User: The target is the methylated-DNA-[protein]-cysteine S-methyltransferase DNA binding domain-containing protein from Propionibacteriales.

Target sequence: MDEANEPGDLPERVRRAVRRVPPGTVVTYGDIAELVDTGPRQVGRIMATDAADTPWWRVVNASGRLPAGLLDEARKHWLDEQTISDPAASRVDLSAKRATWLLDPPSGGD

Starting minibinder: SNYVLTDEEVEAILAEVASKLKEKLLAQGFTEEEAENIVNFAWYGYIGYAEEAGDLTEEETREVLEEMVEEVLKSYLARQ

Reply: All structures and outcomes here are computed predictions, with no experiment to confirm them.

User: In the first round, what does the binder swap Y44W do?

Reply: Y44, on helix 2, sits among the target's Y29, M47, A48, W56, L66 and L70 and hydrogen-bonds to the W56 backbone. With tryptophan, predicted affinity falls sharply. No reliable bound arrangement emerges, so it is only an inference that the double ring is too large for this pocket. The start remains the current lead.

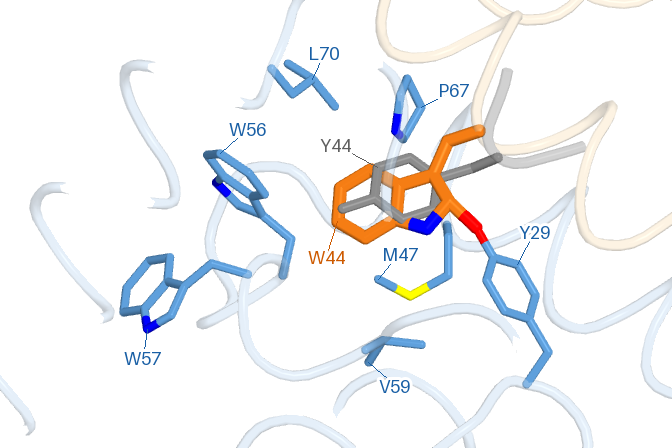
Y44W is shown near target Y29, M47, W56 and L70, with the old side chain gray, the new one orange and target residues blue. Each close-up shows one of several predicted models, with close polar atoms joined by dashes; only those that persist from model to model count as bonds in the text.

User: What about G48M?

Reply: G48, a turn further along, makes a backbone-to-backbone hydrogen bond with target R41. Predicted affinity falls steeply, and the binder cannot be placed with confidence. Such a close backbone approach probably leaves no room for methionine.

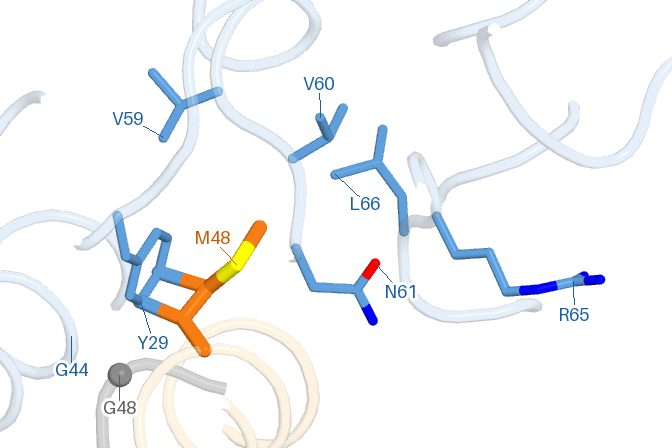
G48M is shown with target Y29, G44, V59 and N61.

User: And V72P, on helix 3?

Reply: V72 rests against target A48. This swap brings a large fall in predicted affinity. Proline contacts target T49 instead, while binder S75 and R79 lose their hydrogen bonds to the T49 backbone. Lacking a backbone NH, proline likely distorts the helix that positions them.

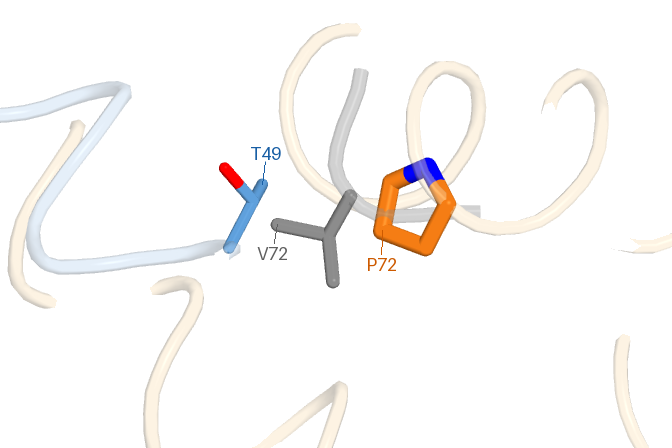
V72P is shown beside target T49, with the old binder laid onto the new pose.

User: How does A42L fare?

Reply: A42, on helix 2, only grazes target A48. Predicted affinity falls. Leucine makes little more contact, and although binder E67 gains a salt bridge to target R41, binder Y44 loses target A48 and binder S75 loses its hydrogen bond. The extra bulk may shift how the helices sit.

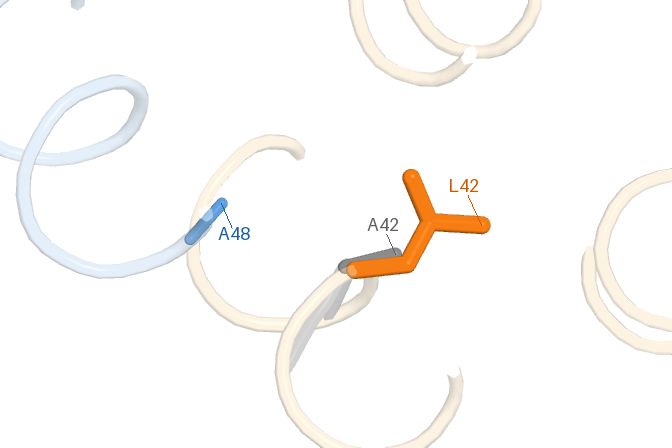
A42L is shown beside target A48.

User: What happens with G45D?

Reply: G45, on helix 2, lightly touches the target's G44, R45 and A48. Predicted affinity falls a long way, leaving no trustworthy pose. A charged side chain is probably hard to fit where two helices pass so closely.

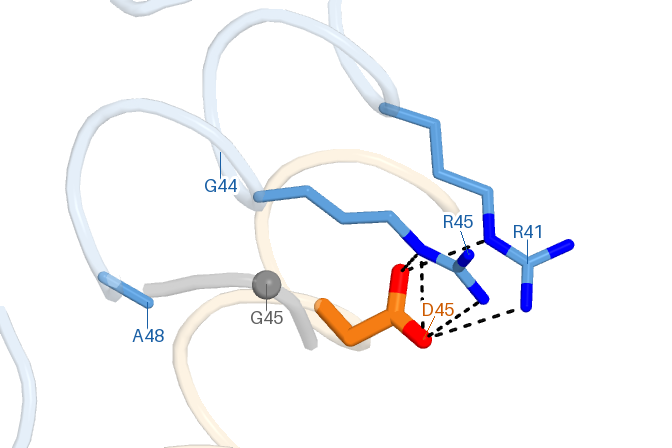
G45D is shown with target R41, G44, R45 and A48.

User: What does V72S do?

Reply: It replaces the valine lying against target A48, and predicted affinity falls. Serine only brushes target A48 and T49, and binder M68 loses contact with target R45. A small polar group seems a poor substitute for valine's nonpolar packing.

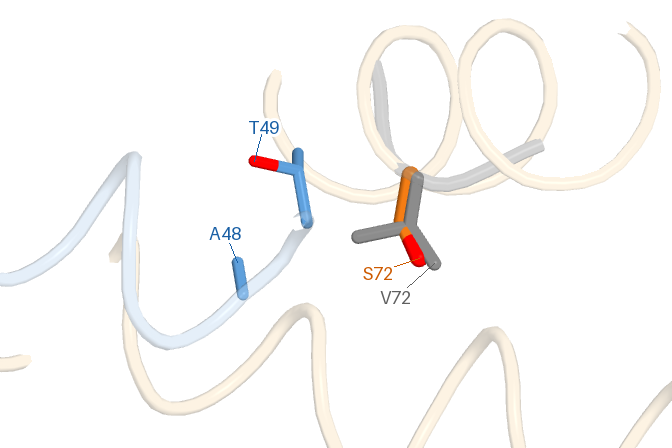
V72S is shown with target A48 and T49.

User: And W43I?

Reply: W43, on helix 2, lies against L66 and P67 in a target loop. Predicted affinity rises, making this the current lead. Isoleucine keeps only the P67 contact, so the contacts do not explain the gain. A smaller side chain may simply sit more easily by the loop.

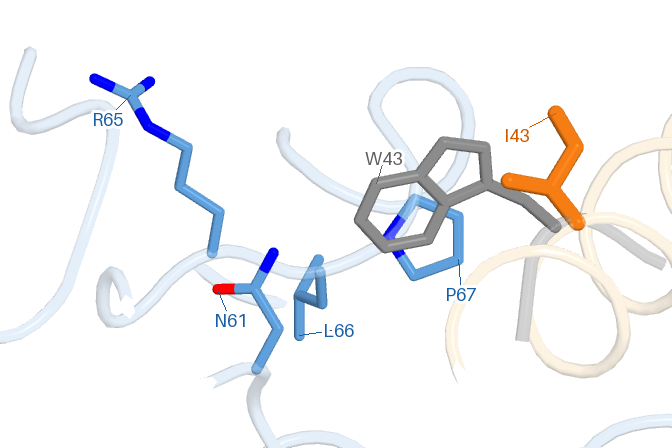
W43I is shown with target N61, R65, L66 and P67.

User: With I43 carried forward, what does R79H do?

Reply: R79, near the end of helix 3, hydrogen-bonds to the backbone of target T49. Predicted affinity falls, so arginine stays. Histidine loses that bond and just skims target D50, presumably for lack of reach. Added packing of binder Y44 against target L66, and binder I47 against target N61, does not compensate.

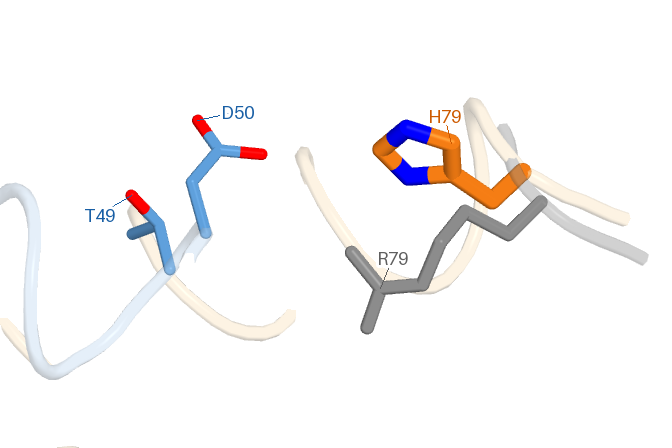
R79H is shown with target T49 and D50.

User: How about G48D?

Reply: This replaces the glycine whose backbone bonds to target R41. Predicted affinity falls heavily, with no dependable pose. Aspartate might seem a good partner for arginine, but it fares like methionine, suggesting that space is the constraint.

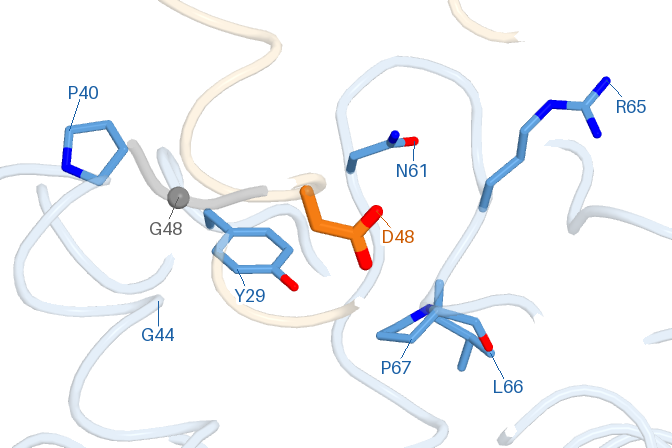
G48D is shown near target Y29, P40, G44 and N61, with the variant laid onto the earlier design's pose.

User: What comes of Y44F?

Reply: In the current lead, Y44 contacts the target's Y29, M47, A48, W56, P67 and L70 and hydrogen-bonds to the W56 backbone. Predicted affinity rises, and the swap is kept. Phenylalanine gives up the hydrogen bond but retains all those neighbours. In this largely nonpolar pocket, the bond may not have repaid the cost of burying a hydroxyl.

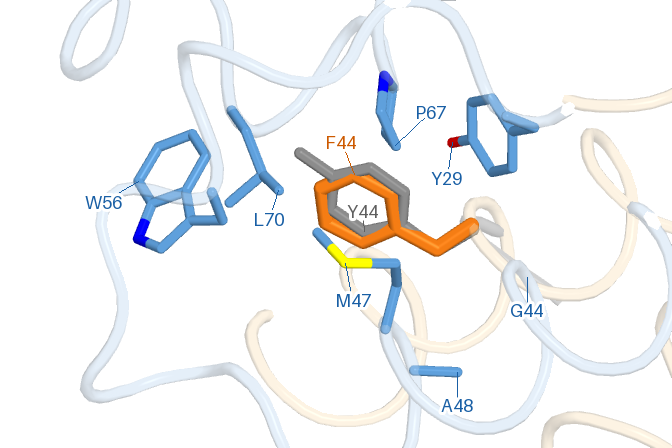
Y44F is shown with target Y29, M47, A48, W56, P67 and L70.

User: And I47Y?

Reply: I47, on helix 2, touches the target's Y29, N61, L66 and P67. This round brings a rise in predicted affinity, so Y47 joins I43 and F44 in the current lead. Tyrosine meets the same residues, perhaps covering them more fully with its broad ring.

Changes elsewhere may also matter. Binder D7 gains a hydrogen bond to target S63, and binder E11 and E51 pick up target R65 and Y29 respectively, while binder N40 loses its bond to the target G69 backbone.

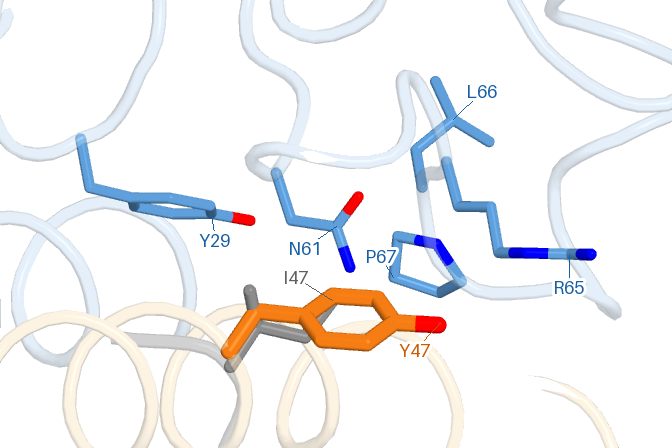
I47Y is shown with target Y29, N61, L66 and P67.

User: What does S75F change?

Reply: S75, on helix 3, sits against target T49. Predicted affinity holds about level, and serine stays. Phenylalanine reaches both T49 and D50 on the target, but this polar patch probably offers a nonpolar ring little reward.

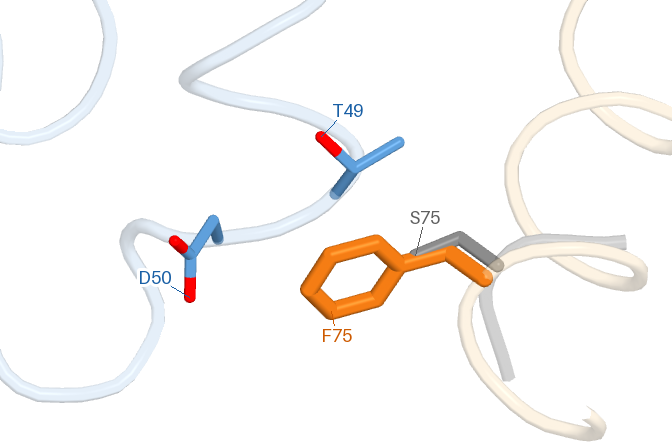
S75F is shown with target T49 and D50.

User: How does V72M do?

Reply: V72 still contacts target A48. With methionine, predicted affinity falls. The contact survives, so no lost partner explains the result. Taken with proline and serine, it suggests a preference for a compact nonpolar residue that keeps the helix intact.

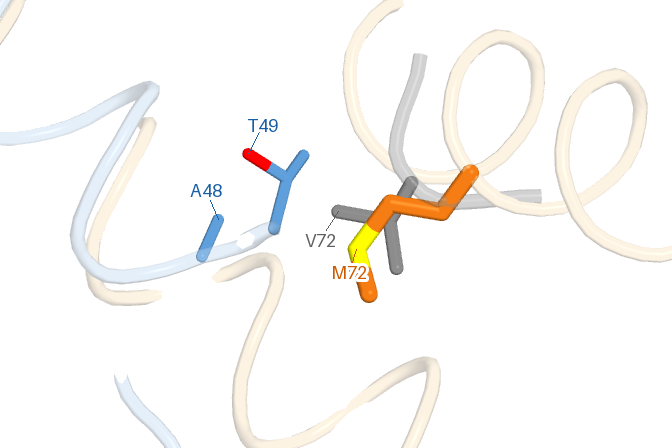
V72M is shown with target A48 and T49.

User: What about F44W in the current lead?

Reply: F44 fills the pocket formed by the target's Y29, M47, A48, W56, P67 and L70. Predicted affinity falls sharply. Tryptophan loses Y29, and nearby binder F41 loses target A52, W56 and L70. The larger ring appears to crowd out its neighbour, which would also fit the Y44W result.

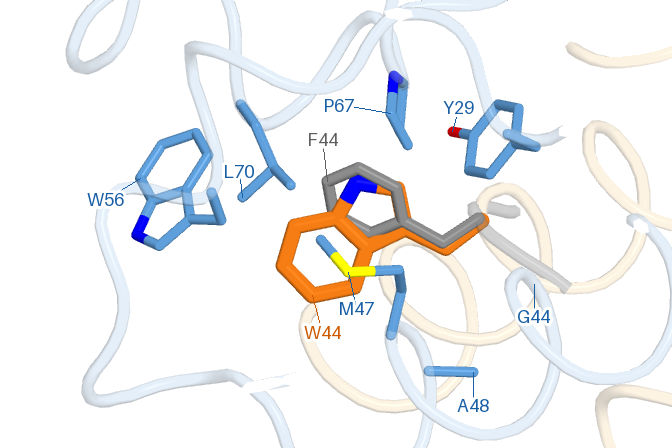
F44W is shown with target Y29, M47, A48, W56, P67 and L70.

User: And D7E, on helix 1?

Reply: D7 hydrogen-bonds to target S63. Predicted affinity is essentially unchanged, and the current lead stands. The longer glutamate trades that bond for salt bridges with target R65 and R91, apparently an even exchange.

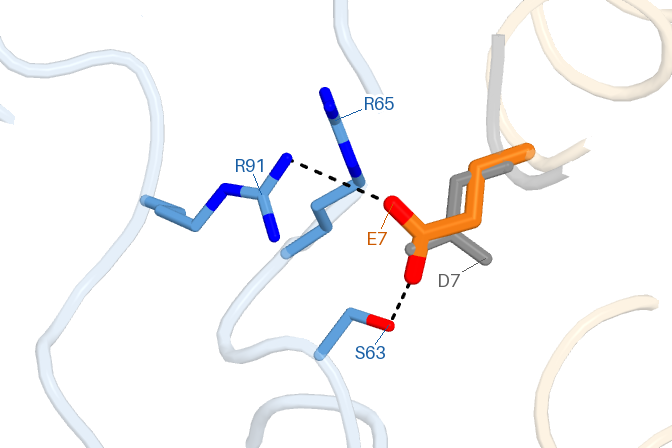
D7E is shown with target S63, R65 and R91.

User: What happens with G45L?

Reply: G45 now makes a backbone-to-backbone hydrogen bond with target G44. There is a large fall in predicted affinity. Leucine contacts target R45 and A48 but loses that bond, and binder F41 comes away from target A52, W56 and L70. New polar contacts from binder D7 and N40 do not offset this. The side chain probably wedges the helices apart, as aspartate may also do.

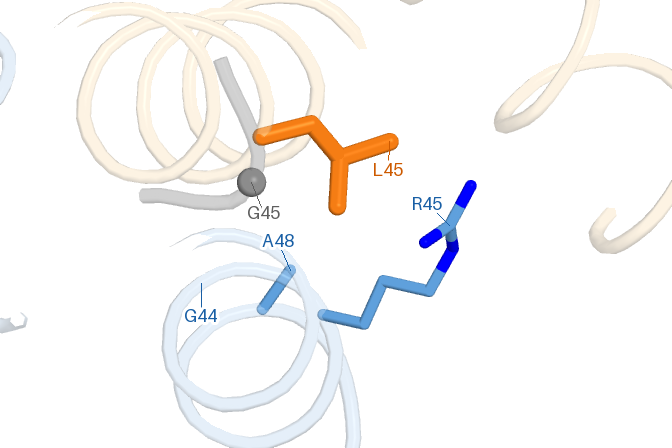
G45L is shown with target G44, R45 and A48.

User: How does I43R fare?

Reply: I43 leans on target P67. Predicted affinity hardly moves, so isoleucine stays. Arginine also contacts P67, plausibly through the nonpolar stretch of its side chain. The position seems to accommodate either residue more readily than tryptophan's rigid bulk.

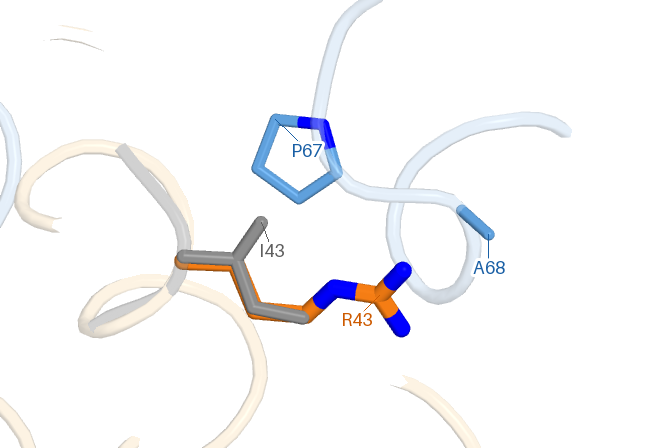
I43R is shown with target P67 and A68.

User: And E36K?

Reply: E36, on helix 2, has no consistent contact with the target. Predicted affinity stays about the same, and the swap is not kept. Lysine finds no partner either, so the charge reversal is probably too remote to matter.

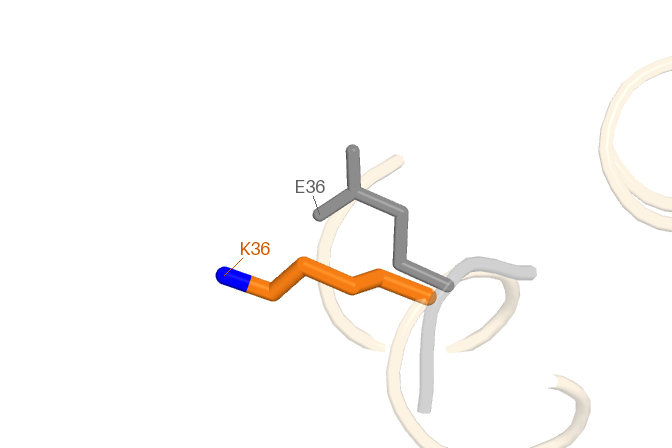
E36K is shown with no target residue close enough to be drawn.

User: Which design is best overall?

Reply: The one carrying W43I+Y44F+I47Y. Its predicted affinity is far above that of the start, and its interface is modelled with confidence.

Its sequence: SNYVLTDEEVEAILAEVASKLKEKLLAQGFTEEEAENIVNFAIFGYYGYAEEAGDLTEEETREVLEEMVEEVLKSYLARQ

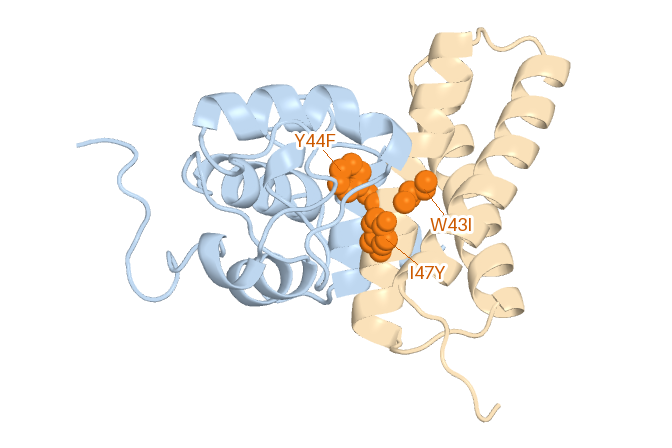
The whole final complex is shown with the target pale blue, the binder pale orange and the side chains that differ from the start as orange spheres.

User: What does this target want from a binder?

Reply: The predictions favor an interface carried by a closely seated helix 2. Binder position 44 does best with phenylalanine in the pocket around target M47, W56 and L70, with binder F41 packed alongside. Position 47 prefers tyrosine to isoleucine against target Y29, N61, L66 and P67, while position 43 accepts isoleucine or arginine beside target P67. Binder positions 45 and 48 favor glycine, which lets their backbones bond to target G44 and R41.

On helix 3, the predictions favor compact, nonpolar V72 against target A48 and the long R79 reaching target T49 and D50. The swaps tried at binder positions 7, 36 and 75 make little difference.

They argue against side chains at binder positions 45 and 48, tryptophan at 43 or 44, leucine at 42, histidine at 79, and serine, methionine or especially proline at 72.